# A minibinder for the Homologous-pairing protein 2 winged helix protein

The target is the Homologous-pairing protein 2 winged helix domain-containing protein from Agaricomycetes, and the starting design is a helical minibinder of 93 residues. None of these binders has been made or assayed, so all structures and binding outcomes are predictions.

Target sequence: MSTKPKQEAKVAVLKGQEAEDKVLEYVKKMNRPYGAVDVAANLKGAVPKTATQKILVALAEKGELTQKVYGKTTFFVYNQEKIDSLPPDKIADLKSELAKIEGENKALAAEVKSHSSELAKIKATPTDEEIDRQIADVQKAVW

Starting design: SEGFLEELERLVRELKRAIPELRDVDDEDIEDVIVTIDIHYDIDDEEMLRLLRAVARAKDPRRAFLRILEAFVEKYPNARESFEDVLRRLRGD

Here is the predicted structure of the unmutated complex.
């Protein structure tokens, strides 16, 4: 009588809460953006790709992760703050930095233009002789 | 938009040319920092790309980029560890 066969070495496919916990643990540990394909690959089949995608979306709906769609790909990252954030404050911070940088760039461009214009004026400045000639021409035309 | 990640890859290379301190940082690490910020602010893709272009053209691109990252980490302290490599390079540590 043969000995009882050893259980095959199988990747245990996790389901339900165990799968959800595994996905969250991984994304939280790595703390960087992932697509579902990459998460599924890094979990080595413990949670299949389709299930991984559904879990990531569910975790984002719960506020454990944050997600954004970039064309055909959705990226998920561990929520960097789980307290309620005021969306206008987040957007205002970024818009404030954008406006500051754009203002500095505009001031730099104006500074470059001013230096170029000043150089052109120096080269185009009439000599004292040219000014005297222009004055004489005006005086003559008046008469 | 469908082209955001592709344009981001281009702008990260542009940022690294403008900020020598980031020369040895993997492009992916810089992209990850930017995507983390973009996901949390959920700002229009055009506005984010415009911001990155403005940083690359700034009088001091290193300082401009550092200010953006520091503002984010101040608001979201959990990001400090994951941003550490980029922040350290920008600060000159």
């Amino acid at each position: 009588m043969s000995t009882k066969p050893k259980q095959e070495a199988k990747v245990a496919v996790l389901k339900g809460q165990e799968a959800e916990d595994k996905v969250l643990e991984y994304v939280k540990k790595m703390n960087r953006p992932y697509g579902a394909v990459d998460v599924a690959a890094n979990l080595k089949g413990a949670v299949p790709k389709t299930a991984t995608q559904k879990i990531l979306v569910a975790l984002a709906e719960k506020g454990e992760l944050t997600q954004k769609v970039y064309g055909k790909t959705t990226f998920f990252v561990y929520n960097q703050e789980k307290i309620d954030s005021l969306p206008p404050d987040k957007i205002a911070d970024l818009k404030s930095e954008l406006a500051k940088i754009e203002g500095e760039n505009k001031a730099l461009a104006a500074e470059v233009k001013s230096h170029s214009s000043e150089l052109a004026k120096i080269k185009a400045t009439p000599t004292d002789e040219e000014i005297d000639r222009q004055i004489a021409d005006v005086q003559k035309a008046v008469w | 938009s469908e082209g955001f990640l592709e344009e981001l890859e281009r702008l990260v290379r542009e940022l690294k040319r403008a900020i020598p301190e980031l020369r040895d940082v993997d492009d992916e690490d810089i992209e990850d920092v930017i995507v983390t910020i973009d996901i949390h602010y959920d700002i229009d893709d055009e506005e984010m790309l415009r911001l990155l272009r403005a940083v690359a053209r700034a009088k001091d691109p290193r300082r401009a980029f550092l200010r953006i990252l520091e503002a984010f980490v101040e608001k979201y302290p959990n990001a400090r560890e994951s941003f550490e490599d980029v922040l350290r390079r920008l600060r000159g540590d």

Binder helix 2 lies against the target's strands, where I39 nestles among target T66, Q67, K68, Y70, F75 and V77. On the same helix, D32 and D38 form salt bridges with target R32 and K68 respectively, and H40 hydrogen-bonds to the backbone of target Q80. Binder helix 1 also leans on target Y70, while helices 3 and 4 meet a long target helix around L98 and I101. Each round changes the baseline, the best design so far.

Round 1. R50M, A54Q, R57I and N78R together make no real difference to predicted binding, and the baseline stays. Binder helix 3 gives up its salt bridge to target E102 and its contacts with I101 and N105. Binder position 78 trades a backbone hydrogen bond to target N31 for packing against target Y78. The lost contacts appear dispensable or compensated.

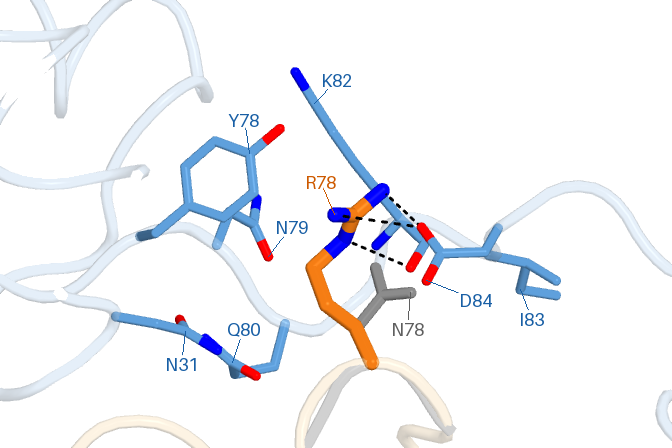
N78R near target N31, Y78 and Q80, with the old binder overlaid on the new pose, the old side chain gray, the new one orange and target residues blue. Dashes in these pictures mark polar contacts in a single prediction; a bond that most other predictions lack is treated as absent in the text.

Round 2. D38F and I39L versus the baseline: weaker predicted binding. Leucine reaches the same strand residues as isoleucine, but phenylalanine cannot keep the salt bridge to target K68, and binder D45 loses its own bridge there. Leaving that lysine without these partners may be the cost, though neither change is tested alone.

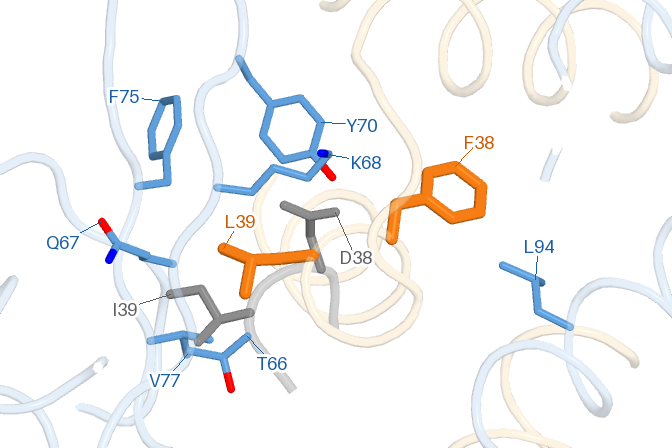
I39L and D38F among target K68, Y70, F75, V77 and L94.

Round 3. For the E2F and R50H variant, modelled binding is level with the baseline, which is kept. Binder F2 gains contact with target K72. In helix 3, histidine replaces the salt bridge to target E102 with a hydrogen bond and rests against target L98, again suggesting that this charge pair is optional.

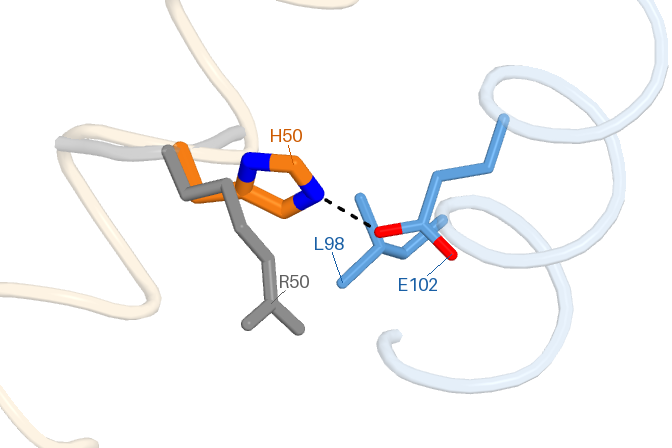
R50H beside target L98 and E102.

Round 4. I39F and R50A are predicted to make the design bind far worse. The binder cannot be placed reliably, so its new contacts are unknown. Since position 50 has tolerated other replacements, the likelier cause is an aromatic ring crowding the strand surface where I39 fits.

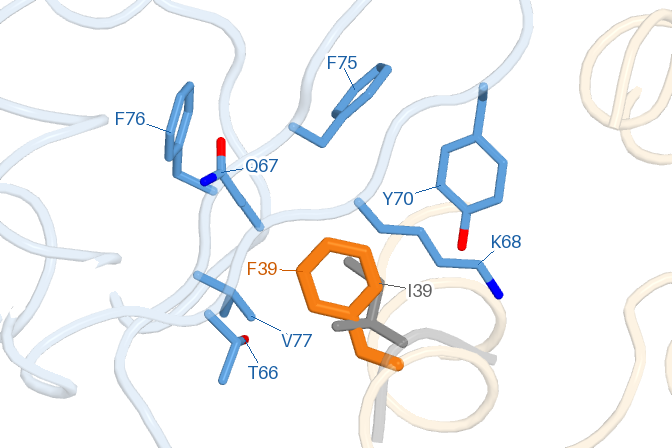
I39F with target T66, K68, Y70, F75 and V77.

Round 5. D38V, K59E and Y76N versus the baseline: far weaker in the prediction, with no dependable pose. Valine removes the carboxylate that engages target K68 and Y70, and asparagine removes a loop ring lying against target Q80 and E81. Binder K59 only grazes the target helix beforehand. Any of these changes could contribute.

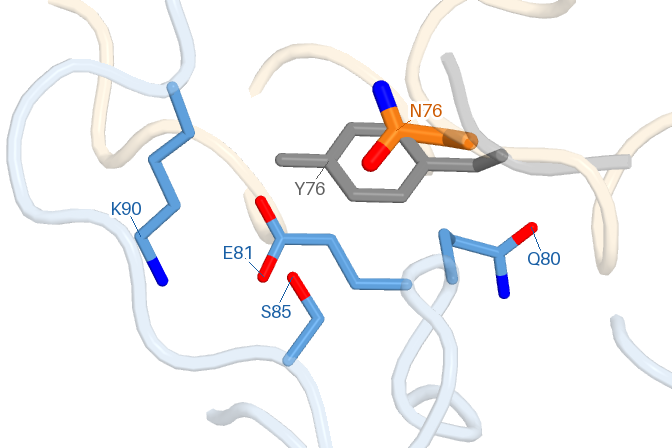
Y76N with target Q80, E81, S85 and K90.

Round 6. Computed binding for the E28D and K75R variant shows parity with the baseline, so neither is kept. Binder position 28 moves from the edge of target R32 to target M1, and position 75 lets go of target K90. The binder shifts and loses contacts with target L94, L98 and E102, hinting that this helix contributes little so far.

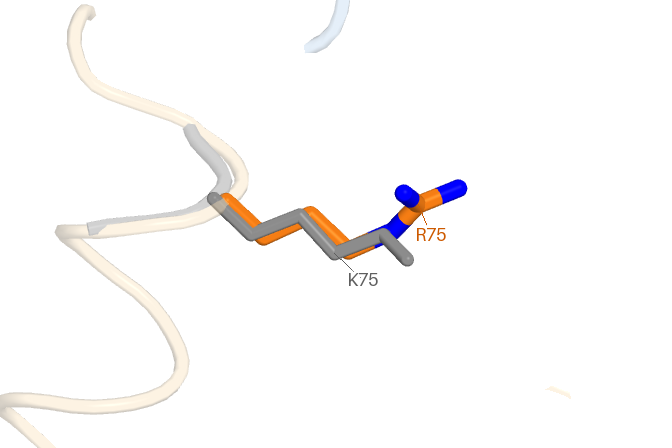
K75R, with the old binder overlaid on the new pose and no target residue near enough to draw.

Round 7. L5I, D32E and R67S make the design bind worse in the model. In helix 1, isoleucine keeps target Y70 but loses F75. Binder E32 no longer forms a salt bridge with target R32, and serine in helix 4 gives up the bridge to target E97. Binder H40 also loses its hydrogen bond, so the cause is hard to assign.

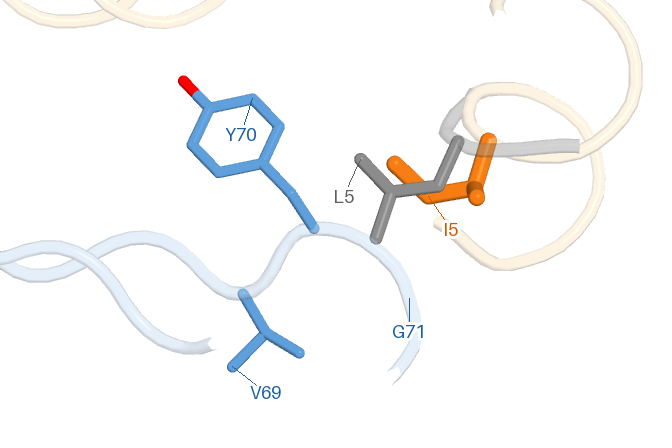
L5I near target V69, Y70 and G71, with the old binder overlaid on the new pose.

Round 8. S1Q and D32E versus the baseline: weaker predicted binding. The binder's first residue has little contact to lose, but E32 abandons target R32 and P33, and binder H40 again loses its bond to target Q80. The repetition points to D32E without isolating it. Glutamate keeps the charge, but its extra methylene may misplace the carboxylate.

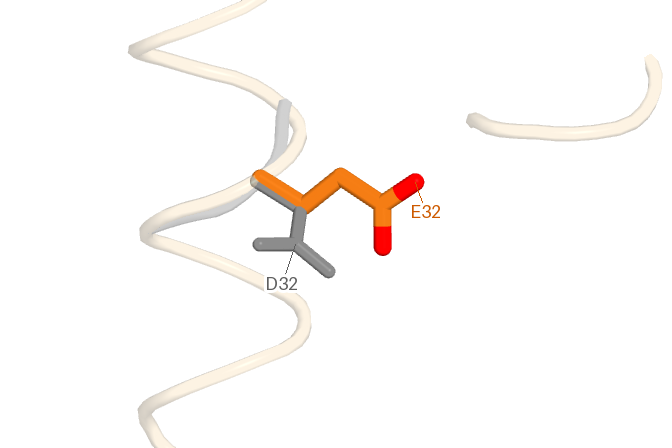
D32E, with the old binder overlaid on the new pose and no target residue within drawing range.

Round 9. For the I39Y and R63S variant, the predicted result is a large loss, and no trustworthy placement emerges. Binder R63 has no lasting contact to begin with, so suspicion falls on position 39. As in round 4, an aromatic ring may be too bulky for this site.

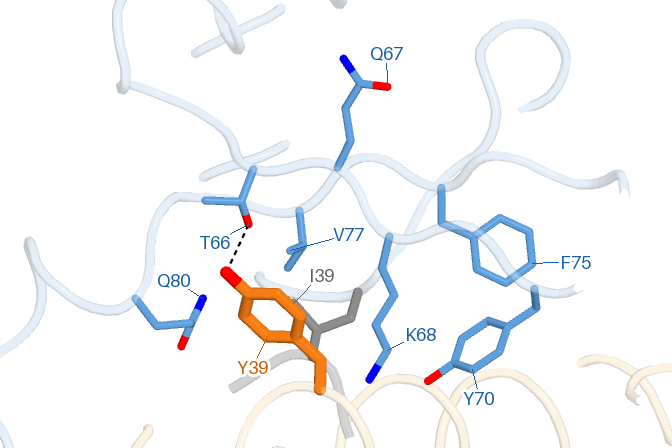
I39Y with target T66, K68, Y70, F75, V77 and Q80.

Round 10. V35L and H40Q are predicted to make the design bind far better, and both enter the baseline. Leucine keeps valine's contacts with target P33 and Y70, perhaps filling that space more fully. Glutamine retains the hydrogen bond to the backbone of target Q80 and adds one to target N79. Binder I39 now reaches target P33, and binder S82 bonds to the backbone of target N31. The effects of these two helix 2 changes cannot be separated.

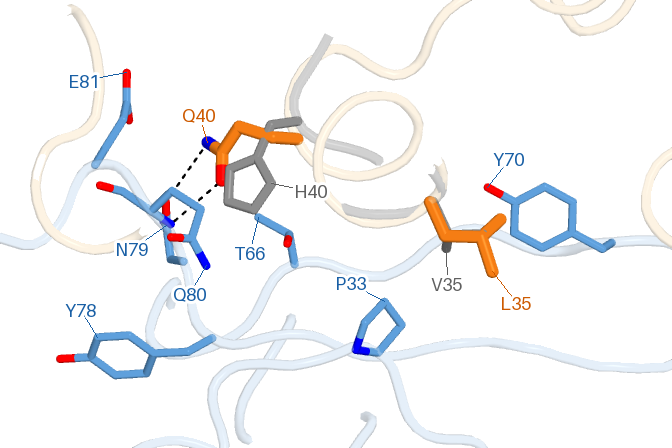
H40Q and V35L near target P33, Y70, N79 and Q80, with the old binder overlaid on the new pose.

Round 11. A71I and K75A versus the baseline: weaker computed binding. Neither helix 4 position has a stable contact in the baseline. Afterward, isoleucine meets target D93 and E97, and alanine meets target K90. Nonpolar groups are poor partners for charges, but packing also grows elsewhere, and the contacts do not clearly explain the loss.

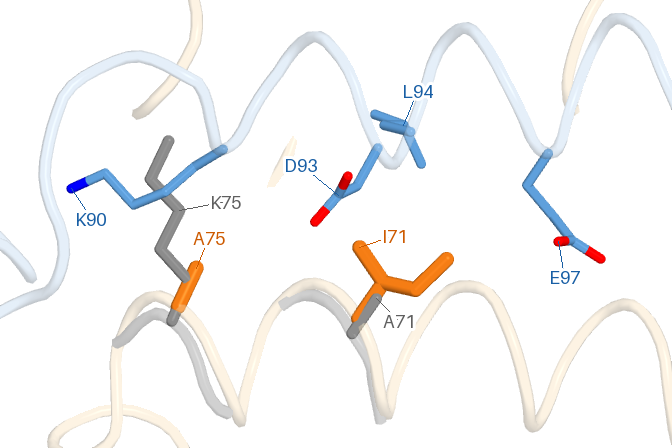
K75A and A71I near target K90, D93, L94 and E97, with the old binder overlaid on the new pose.

Round 12. Predicted binding for the Y41M, A58S, K59P and K75A variant shows a gain, and all four are carried forward. The pose shifts, and these previously disengaged positions all find partners. Methionine in helix 2 lies against target L94, K95 and L98. In the loop after helix 3, serine hydrogen-bonds to target N105 and proline covers target L108, A109 and V112. The backbone of binder A75 bonds to that of target L86. Better coverage of the target helix's nonpolar face plausibly explains the joint gain.

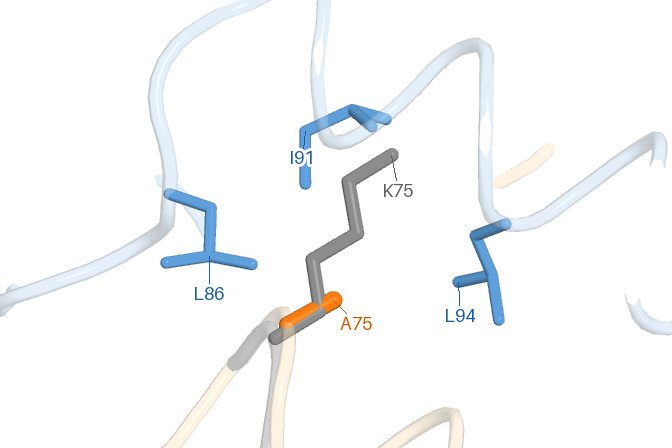
K75A near target L86, I91 and L94, with the old binder overlaid on the new pose.

Round 13. E9R, D38N and A71I are expected to make the design bind worse. Binder position 9 stays off the interface. Asparagine exchanges the salt bridge to target K68 for a hydrogen bond and keeps the bond to target Y70. Isoleucine gains target L94, L98 and I101, while binder M41 and L51 lose target L94 and L98 respectively. These trades reveal no single cause.

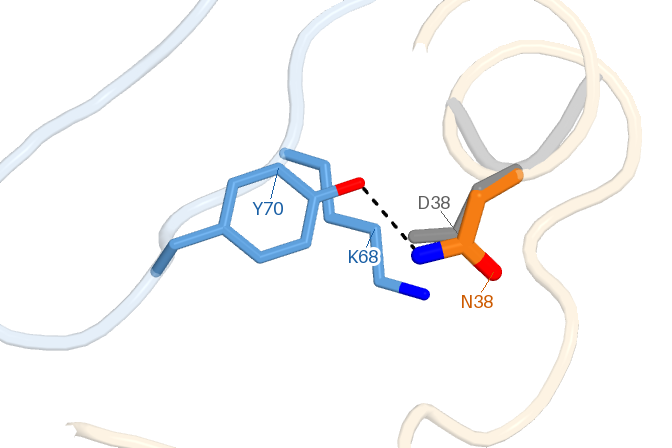
D38N beside target K68 and Y70.

Round 14. E28Q, D32Y and Q40S versus the baseline: weaker modelled binding. Binder position 28 loses only a glancing contact. Tyrosine hydrogen-bonds to target R32, but the salt bridges from binder positions 29 and 32 disappear. Serine seems too short to keep glutamine's bonds to target N79 and Q80. Either polar loss could matter.

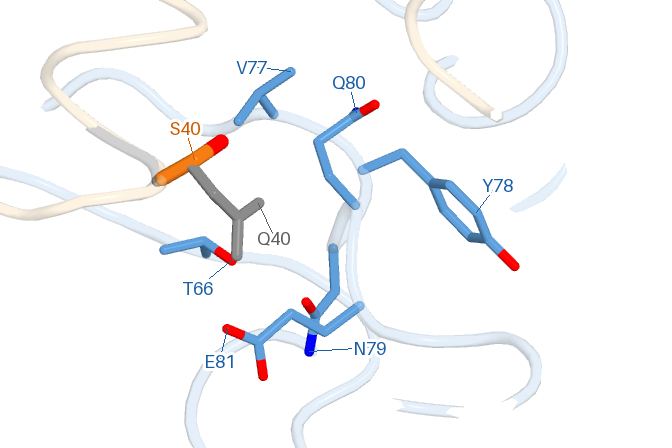
Q40S with target T66, V77, N79 and Q80.

Round 15. For the L35F, Q40E, I43V and R50P variant, predicted binding falls sharply, and the pose is unresolved. Phenylalanine may crowd target P33 and F75, glutamate lacks the amide donor that glutamine offers near target N79 and Q80, and proline may disrupt binder helix 3. Binder I43 bonds to target K68 through its backbone, which valine could in principle preserve.

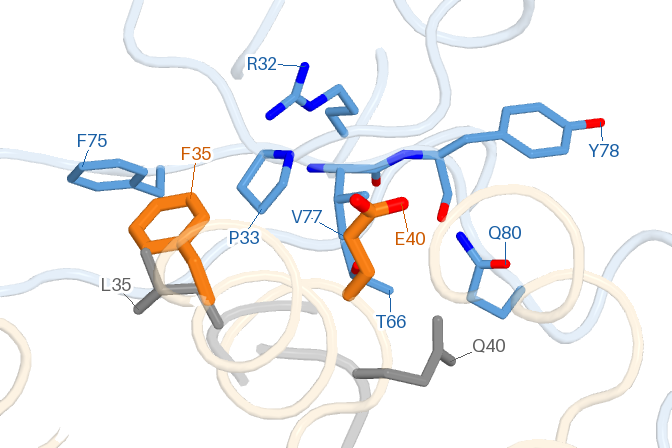
Q40E and L35F near target P33, F75, V77 and Q80, with the variant overlaid on the earlier design's pose.

Round 16. D38N and R80S make the design bind worse in the prediction. Asparagine holds target Y70 but loses K68, while serine in helix 5 only brushes the region around target N31. Binder I39 also loses target P33 and Q67. A looser fit around the strands may be responsible.

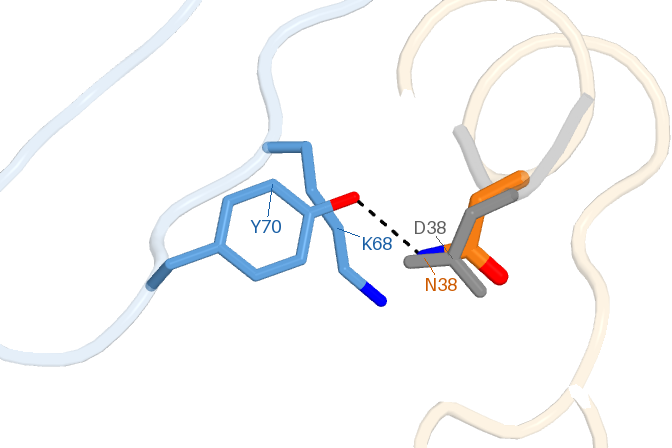
D38N beside target K68 and Y70.

Round 17. E28Q, D38N and A71I versus the baseline: stronger predicted binding, and all three are kept. Glutamine, like glutamate before it, only skims target R32. Asparagine replaces the salt bridge with a hydrogen bond to target K68 and keeps Y70. Isoleucine settles against target L94, E97 and L98, where alanine makes little contact. Round 13 shares D38N and A71I, has similar contacts and fares worse. It carries E9R instead of E28Q, and the contacts do not explain the reversal.

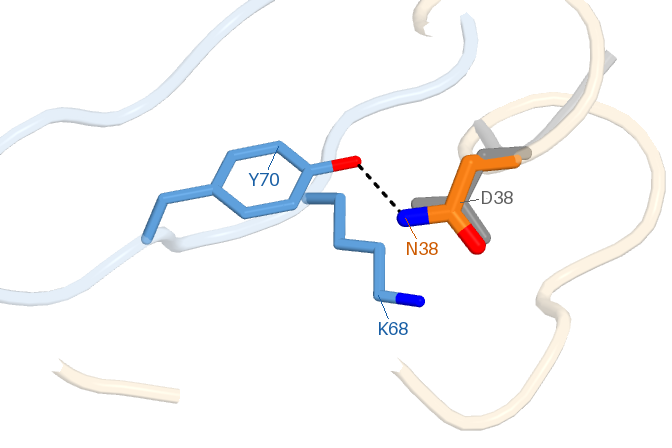
D38N beside target K68 and Y70.

The round 17 design is the best overall, with a confidently modelled interface and far better predicted binding than the start. It carries E28Q, V35L, D38N, H40Q, Y41M, A58S, K59P, A71I and K75A.

Final design: SEGFLEELERLVRELKRAIPELRDVDDQDIEDVILTINIQMDIDDEEMLRLLRAVARSPDPRRAFLRILEIFVEAYPNARESFEDVLRRLRGD

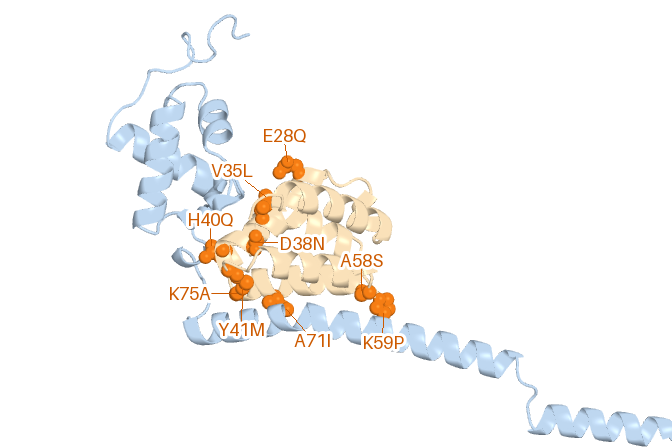
The whole final complex, with the target pale blue, the binder pale orange and side chains that differ from the start as orange spheres.

The predictions favor a binder anchored by helix 2, with isoleucine at 39 on the target's strands and leucine at 35 against target P33, Y70 and F75. Around this core, they favor aspartate at 32 for target R32 and glutamine at 40 for target N79 and Q80. Binder position 38 appears to need a small polar group that engages both target K68 and Y70. Aspartate does this, while asparagine accompanies a gain in only one combination.

Along the target helix, the favored binder residues are nonpolar M41, P59 and, depending on context, I71, with S58 bonding to target N105. Binder position 50 tolerates methionine or histidine. The predictions disfavor variants with aromatic rings at 35 or 39, nonpolar residues at 38, larger residues at 32, or serine or glutamate at 40. Each preference is inferred from changes made in combination.